# Reading the interface between a minibinder and a JAB domain protein

The starting design is a helical minibinder of 67 residues, set against a JAB domain-containing protein from Solimonas.

Target sequence: MVTETALILPRRLALRILAAAQNAAPGRTAGVVGSDSDGPVAFMQLRNGAQQTETQLVHSSGDIQAARFALDGRGLGLWAYVVSHPAGPAEPKAEDFRLSPYPDAVHLVISLSTKGVLEMRAWQRIGAEPRERVLKIRD

Starting design: MSREEKRRLVEELIEENREEFEELYRRNGGRLSPSQLVAKLLDAAYDKGDEELINNVWDVALELVEQ

In silico complex, binder last:
């Protein structure tokens, strides 16, 4: 196993992210996790700019600018970008990184496809391909 | 939305979430910057879950950024 520092996400944020993904299903959820010097503290949803019939997540430059403005207003940096796959595994598709407003960030990928189990896994592009990061949920 | 309609939307969201806005105001020395306002308005809109409201609040956010 390549030794990398585990990503630590508070349970309250993980639950908020999963709830957002559940509430949007069968539509996709996107968002950002903001952090201070002590780690992730806030989740902020992004609206999807794609038409209802499309499976892509698209964000206007205006919305991305407003999201950055909002994070700055809370004194937060970007910790992760969040996407959901309501019907697929908690794995990125090629378009998730290609269309991401934050291609170098950690991507938290949410799956709702497993009944009774909501799955969240973390991925980050290192080189050409995303690699999974160890994610731990802290009480 | 007209300017007046956006003002009413903001006022309604603040009133519906008064305790949270008062806490934010206190925490920030009796002030809310446009960026802090945007952050809280979006949070409040998503807590309600109304898609039309969320989109209207995003449009308000875009205008606040432009100021």
């Amino acid at each position: 196993m390549v030794t990398e520092t585990a990503l630590i996400l508070p349970r309250r944020l993980a639950l908020r992210i999963l709830a957002a993904a559940q509430n949007a299903a069968p539509g996709r959820t996107a968002g950002v996790v903001g952090s201070d010097s002590d780690g992730p503290v806030a989740f902020m949803q992004l609206r999807n700019g794609a038409q209802q019939t499309e499976t892509q997540l698209v964000h206007s430059s205006g919305d991305i600018q407003a999201a950055r403005f909002a994070l700055d207003g809370r004194g937060l940096g970007l910790w992760a970008y969040v996407v959901s796959h309501p019907a697929g595994p908690a794995e990125p598709k090629a378009e998730d990184f290609r269309l991401s407003p934050y291609p170098d960030a950690v991507h938290l990928v949410i799956s709702l496809s497993t009944k009774g189990v909501l799955e969240m896994r973390a991925w980050q592009r290192i080189g050409a391909e995303p690699r999974e990061r160890v994610l731990k949920i802290r009480d | 939305m007209s300017r007046e309609e956006k003002r009413r939307l903001v006022e309604e969201l603040i009133e519906e979430n008064r305790e949270e806005f008062e806490e934010l105001y206190r925490r920030n020395g009796g002030r809310l910057s446009p960026s802090q306002l945007v952050a809280k308005l979006l949070d409040a809109a998503y807590d309600k879950g109304d898609e039309e409201l969320i989109n209207n609040v995003w449009d308000v956010a875009l205008e606040l950024v432009e100021q």

The binder meets the target with its second and third helices. On the second, P34, S35 and V38 gather around target F69, Q36 rests on target G73, and A39 lies against target A70 and R74. Further along, binder Y46 contacts target Q45 and hydrogen-bonds to the backbone of target R47.

On the third helix, N55 hydrogen-bonds to that same arginine and D59 forms a salt bridge with it. Binder W58 lies among target M44, L46, R47, D63 and A66. Binder L62 covers target G62, and binder V65 meets target Q65, A66 and F69.

Each mutant carries one or more replacements in the binder and is compared with the working design, the best one so far. All structures and outcomes here come from computation, with nothing measured in an experiment.

## 1. S35K

What happens if binder S35, beside target F69, becomes a lysine?

Prediction: S35K is disfavored by the calculation. The lysine keeps the contact with F69 and adds a salt bridge to target D72, while binder Y46 gains a hydrogen bond to the backbone of target Q45. However, binder N55 loses one hydrogen bond to target R47, and binder W58 loses target M44. The new charge pair may not repay the cost of fitting a long side chain here.

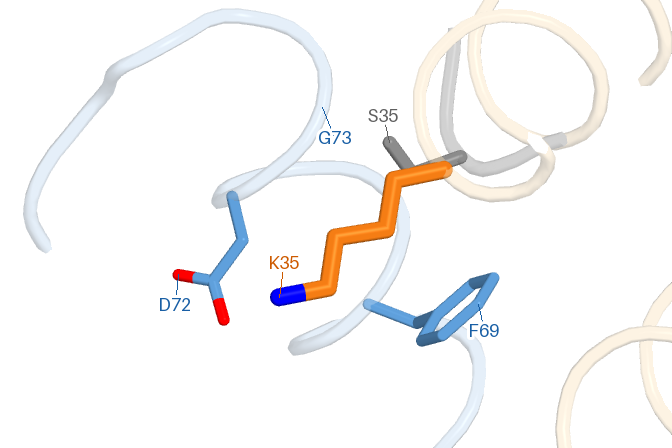
S35K near target F69, D72 and G73, with the old side chain in gray, the new one in orange and target residues in blue. Each close-up shows one of several predicted models, with close polar atoms joined by dashes; the text follows the consensus of the predictions, so the two can differ.

## 2. P34S

Does it matter if the neighboring proline in the binder's second helix becomes a serine?

Prediction: P34S leaves computed binding about level. Serine touches target F69 as proline does, which suggests that the ring is dispensable. Binder W58 again loses target M44, here with no apparent penalty. The working design keeps its proline.

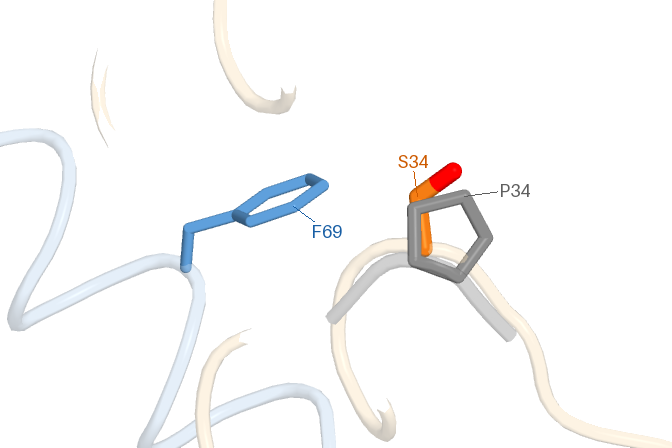
P34S beside target F69.

## 3. L62H/L64P

How does the binder's third helix respond to histidine at 62 and proline at 64?

Prediction: L62H/L64P is predicted to diminish binding sharply. Beforehand, binder L62 covers target G62 and binder L64 only grazes target F69. The mutant cannot be placed reliably, so its contacts are unknown. Proline lacks the backbone NH that a helix uses for hydrogen bonding, and histidine puts a polar ring against the target helix. Either could be responsible.

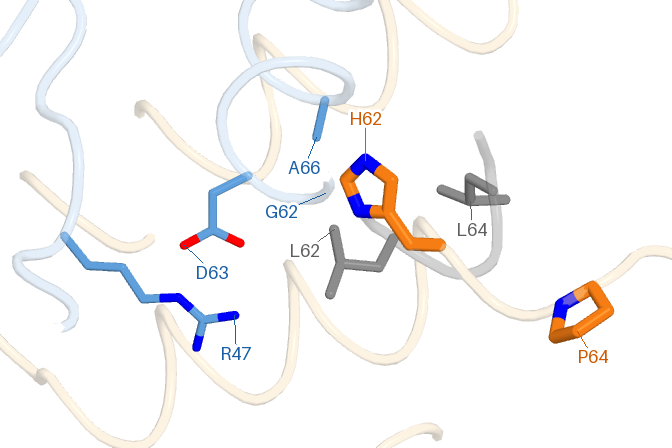
L62H/L64P laid onto the earlier design's pose, with target R47, G62, D63 and A66.

## 4. L42I

What follows from exchanging binder L42, in the second helix, for its isomer isoleucine?

Prediction: Computed binding goes down with L42I. Leucine only brushes target M44, whereas isoleucine sits firmly against it, so the contacts do not explain the result. One possibility is that isoleucine, which branches close to the backbone, suits the binder's own helix less well.

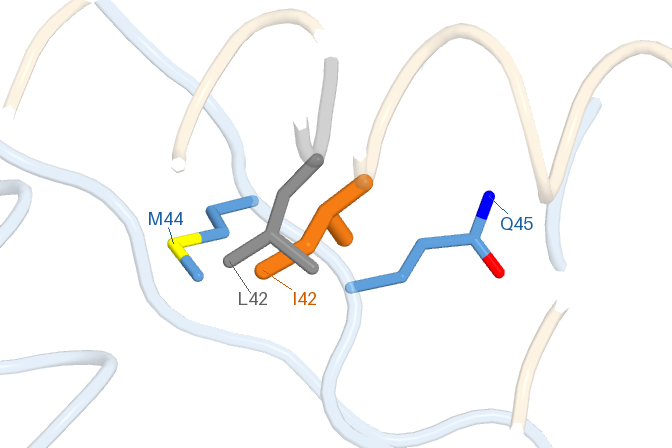
L42I next to target M44 and Q45.

## 5. L62G

What if binder position 62 has no side chain at all?

Prediction: The calculation is essentially indifferent to L62G. The leucine's contact with target G62 disappears, leaving the new glycine in faint contact with target A66, and binder W58 loses target M44. Leucine seems to contribute little on balance, and the working design stays as it is.

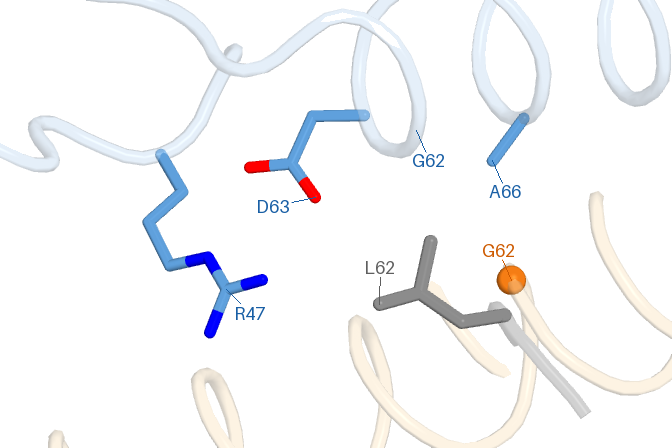
L62G with target R47, G62, D63 and A66.

## 6. D59E/L62Y

What do a longer acid at 59 and an aromatic ring at 62 do to the third helix's contacts?

Prediction: D59E/L62Y is strongly disfavored by the calculation. Glutamate keeps the negative charge but loses the salt bridge to target R47. The tyrosine now lies against that arginine and hydrogen-bonds to the backbone of target G62.

Binder W58 gains a hydrogen bond to the backbone of target Q45, but binder Q36 loses target G73, binder A39 loses target R74, and binder N55 loses its backbone hydrogen bond with R47. Such scattered changes suggest that the whole binder shifts, though neither replacement can be singled out.

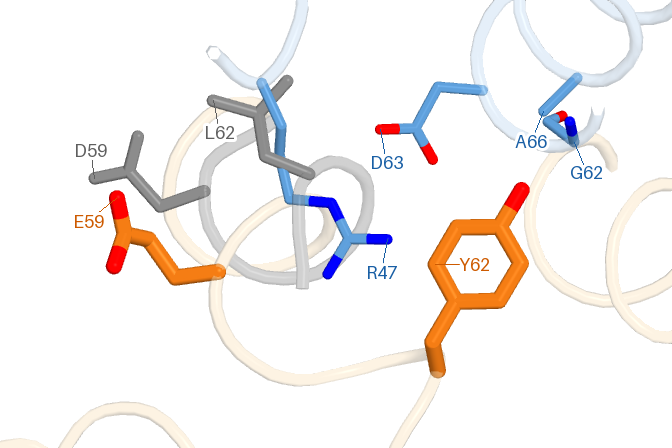
D59E/L62Y with target R47, G62, D63 and A66, the old binder laid onto the new pose.

## 7. D43A/Y46S

What is the effect of shrinking two side chains on the binder's second helix?

Prediction: Computed binding goes down steeply with D43A/Y46S. Binder D43 has no stable target contact, and alanine only skims target F43 and M44. Serine at 46 trades the tyrosine's contacts with target Q45 and R47 for contacts with F43 and M44 and a hydrogen bond to the Q45 backbone.

Binder W58 also bonds to that backbone and gains target A67 while losing M44, and binder N55 loses a hydrogen bond to R47. The smaller pair may let the helix settle differently against the target strand, but their separate effects are unknown.

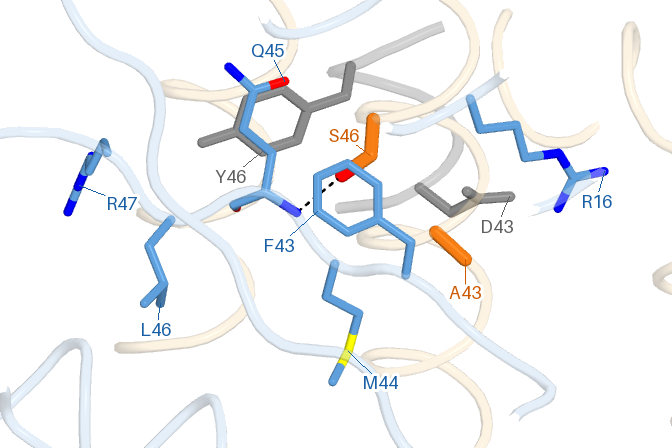
D43A/Y46S with target R16, F43, M44, Q45, L46 and R47.

## 8. S35K/N55D

How does lysine at 35 fare when binder N55 also becomes an aspartate?

Prediction: S35K/N55D is predicted to diminish binding greatly. In the working design, S35 touches target F69 and N55 hydrogen-bonds to target R47. An acid near an arginine sounds attractive, yet no dependable arrangement emerges for this mutant. S35K alone costs less, so N55D probably adds to the damage, at least in this combination.

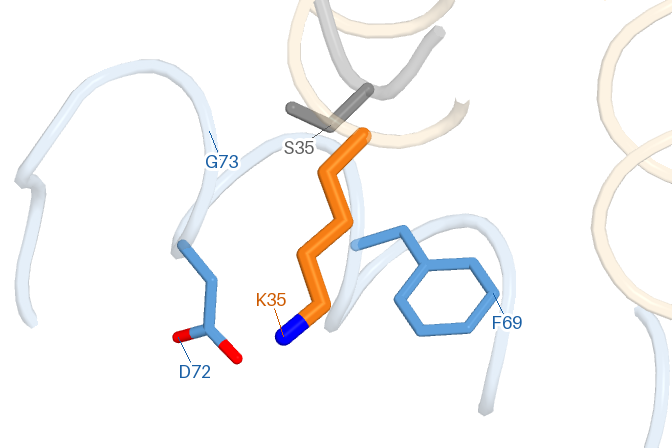
The S35K replacement of this mutant, with target F69, D72 and G73.

## 9. D47Y

What happens when binder D47, at the edge of the interface, becomes a tyrosine?

Prediction: The calculation disfavors D47Y. Aspartate makes glancing contact with target R16, while tyrosine finds no lasting partner, and binder W58 loses target M44. The acid may offer a loose attraction to R16 that a neutral ring cannot supply.

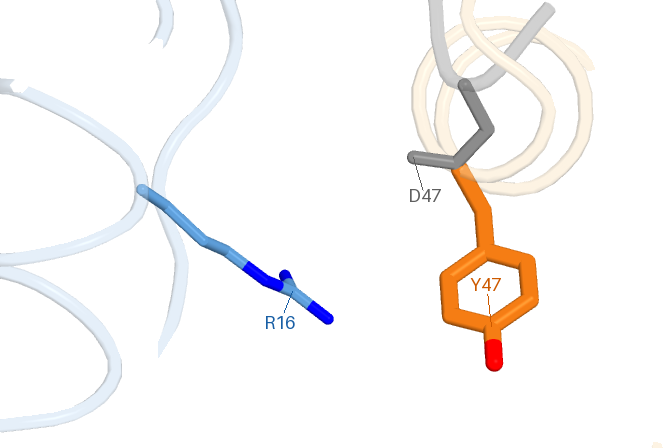
D47Y near target R16.

## 10. S35Y

Can a tyrosine at binder position 35 pair with the ring of target F69?

Prediction: With S35Y, computed binding goes down by a large margin. Serine fits against F69, but the tyrosine mutant has no trustworthy placement on the target. Aromatic rings can stack when they have room. Taken with the lysine result, this suggests that position 35 has little to spare.

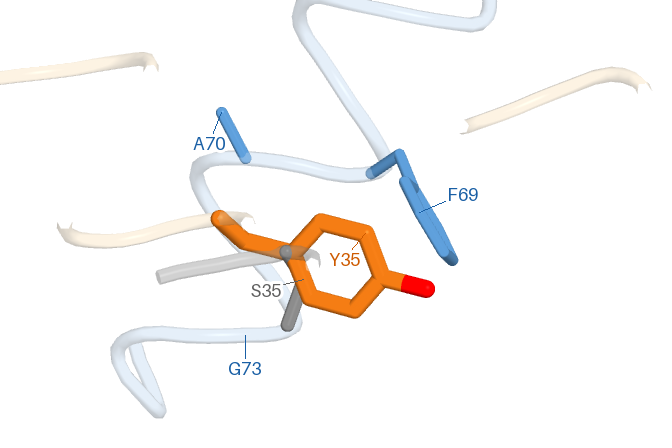
S35Y with target F69, A70 and G73.

## 11. L62V

What does valine, one carbon smaller than leucine, do at binder position 62?

Prediction: L62V is predicted to boost binding. Valine keeps the contact with target G62, and the only contact lost is that of binder W58 with target M44. No new contact accounts for the gain. A glycine leaves the target's backbone exposed, and a compact hydrophobic group may cover it more neatly than leucine does, while supplying a contact that binder glycine cannot. L62V enters the working design.

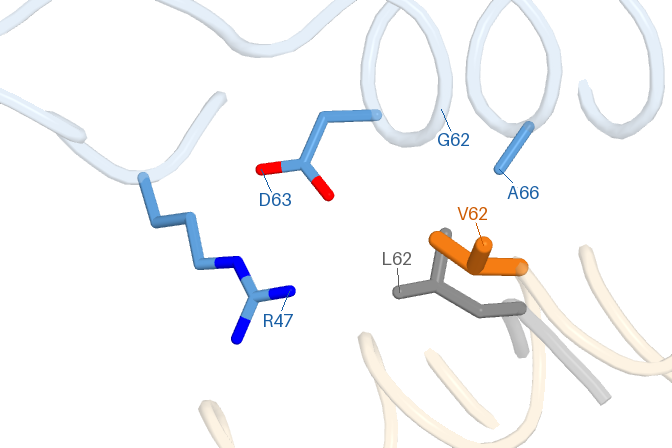
L62V with target R47, G62, D63 and A66.

## 12. P34S/Y46Q

With valine in place, what comes of combining serine at 34 with glutamine at 46?

Prediction: P34S/Y46Q is favored by the calculation. Serine touches target F69 as proline does, and glutamine takes over the tyrosine's contact with target Q45. A flexible amide is a plausible partner for another glutamine. The earlier neutral result for P34S points toward Y46Q, but that test used a different background, so the credit stays with the pair. Both replacements are carried forward.

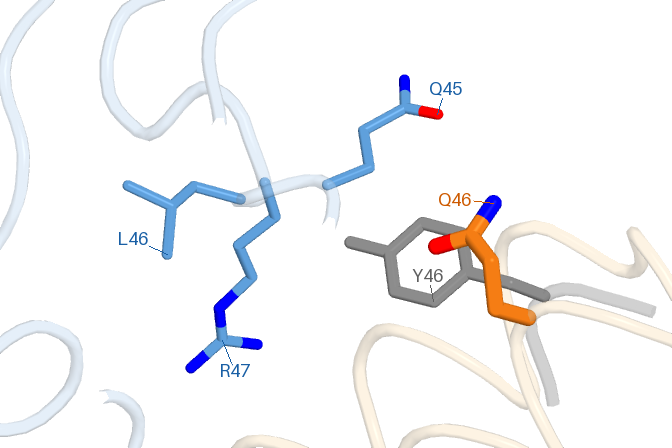
The Y46Q replacement of this mutant, with target Q45, L46 and R47.

## 13. S35V

How does a modest hydrophobic side chain fare at binder position 35?

Prediction: S35V is heavily disfavored by the calculation. Valine keeps the contact with target F69 and adds target G73, but its neighbors lose theirs: binder S34 and V38 come away from F69, and binder Q36 from G73. Even this small increase in bulk appears to prop the helix away from the target.

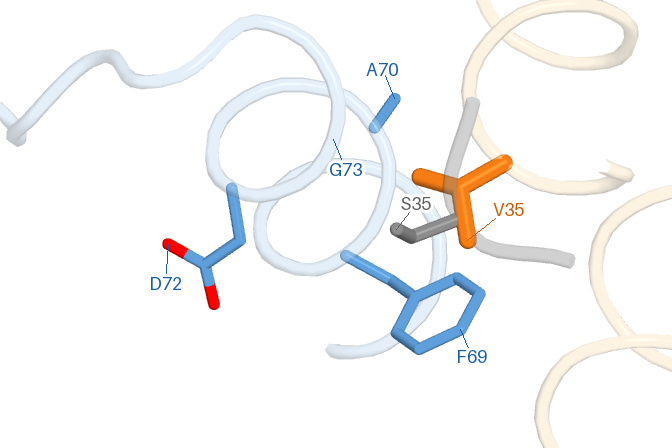
S35V with target F69, A70, D72 and G73.

## 14. V38Y

What if binder V38, one helical turn along, becomes a tyrosine?

Prediction: V38Y is predicted to diminish binding severely. Valine sits against target F69, whereas the mutant's position on the target is too uncertain to read contacts from. The likely explanation is that a large ring cannot fit the space that valine fills between the helices.

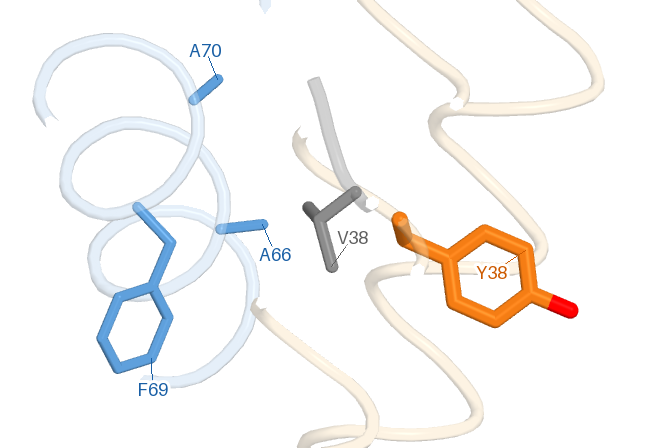
V38Y with target A66, F69 and A70.

## 15. S34H/Q36Y

What do rings on either side of binder S35 bring to the interface?

Prediction: Computed binding goes down with S34H/Q36Y. Histidine makes only marginal contact with target F69, where serine sits snugly. Tyrosine keeps the glutamine's contact with target G73 and extends to target R74. The looser fit at F69 may outweigh that addition, but neither replacement is tested alone.

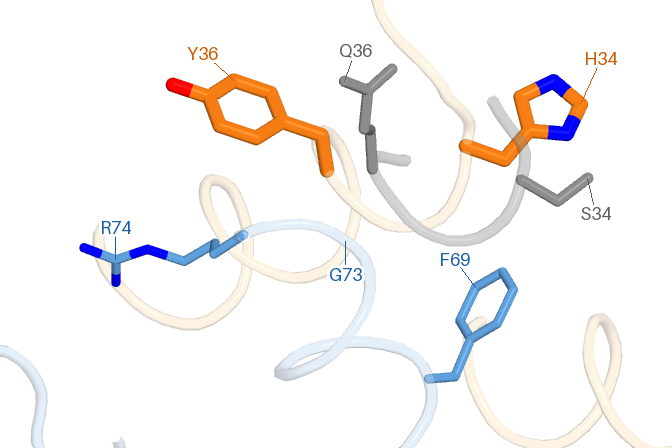
S34H/Q36Y with target F69, G73 and R74.

## 16. D59Q

What happens if binder D59 becomes a neutral glutamine?

Prediction: D59Q is predicted to diminish binding substantially. The salt bridge to target R47 dwindles to a light touch, and binder N55 loses its backbone hydrogen bond with that arginine. New contacts do not compensate: binder Q46 and W58 hydrogen-bond to the backbone of target F43 and Q45, respectively, and binder V62 meets target D63. Glutamate also loses the bridge in D59E/L62Y, so aspartate's short reach may matter along with its charge.

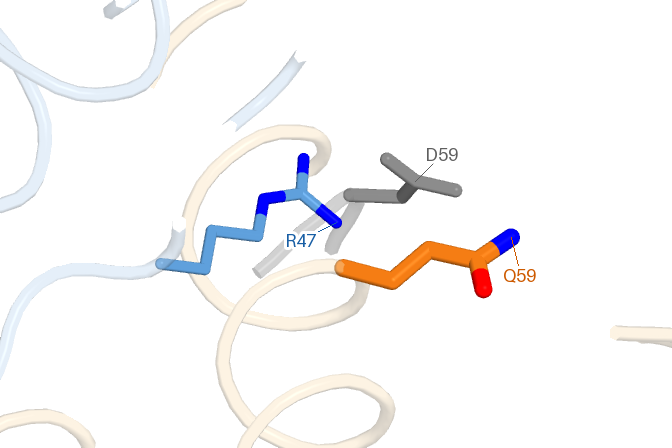
D59Q beside target R47.

## 17. V65L

How does the larger leucine compare with valine at binder position 65, on the third helix?

Prediction: V65L is disfavored by the calculation. Both side chains touch target Q65, A66 and F69, so the contacts alone give no reason. Leucine may simply crowd a space that is already full.

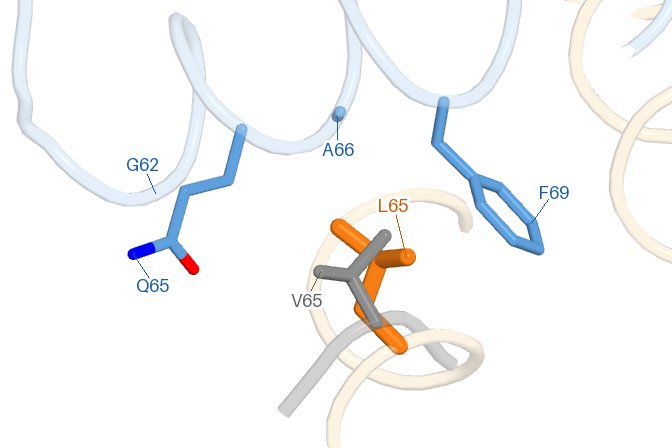
V65L with target G62, Q65, A66 and F69.

## 18. V65A

And what does the smaller alanine do at the same position?

Prediction: Computed binding goes up with V65A. Alanine gives up target Q65 but keeps target A66 and F69. The order of alanine, valine and leucine suggests that less bulk lets the helices fit together better, and alanine is also a good helix former. V65A joins the working design.

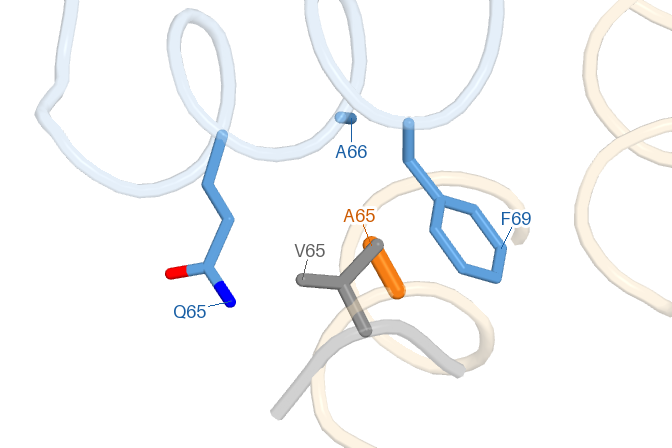
V65A with target Q65, A66 and F69.

## What this target wants from a binder

The best design overall is P34S/Y46Q/L62V/V65A. The calculation favors it strongly over the start and models its interface with confidence.

Final design: MSREEKRRLVEELIEENREEFEELYRRNGGRLSSSQLVAKLLDAAQDKGDEELINNVWDVAVELAEQ

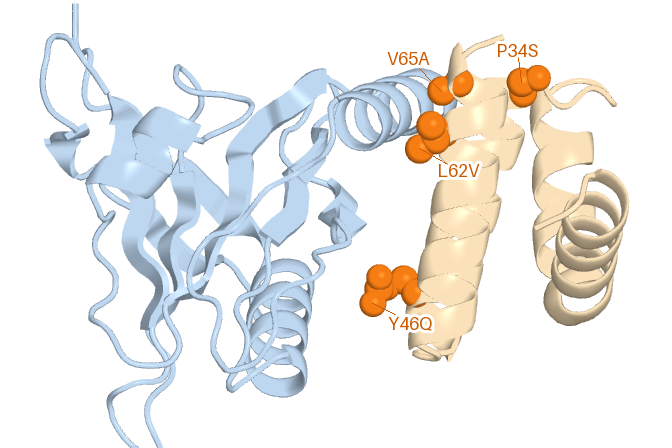
The final complex, with the target in pale blue, the binder in pale orange and side chains that differ from the start as orange spheres.

Against the target helix, the predictions favor compact side chains. Binder S34, S35, V38 and A65 surround target F69, binder A39 meets target A70 and R74, and binder Q36 rests on target G73. Serine is preferred at 35, valine over tyrosine at 38, and alanine at 65. Over target G62, valine is the best of the residues tried at binder position 62.

Along the target's strand and loop, the predictions favor keeping the polar partnerships. Binder D59 forms the salt bridge to target R47, binder N55 makes a backbone hydrogen bond with it, and binder Q46 hydrogen-bonds to target Q45 in the final model. Binder W58 spans the two regions, touching target L46, R47, D63, A66 and A67, although no mutant tests its replacement.

The predictions argue against extra bulk at binder positions 35, 38 and 65, isoleucine at 42, tyrosine at 47, and loss of the acid at 59. Rings at 62 and proline within the third helix are also suspect, though they appear only in double mutants. Throughout, an added contact is a poor guide to computed binding, and preserving the fit of the neighboring residues seems to count for more.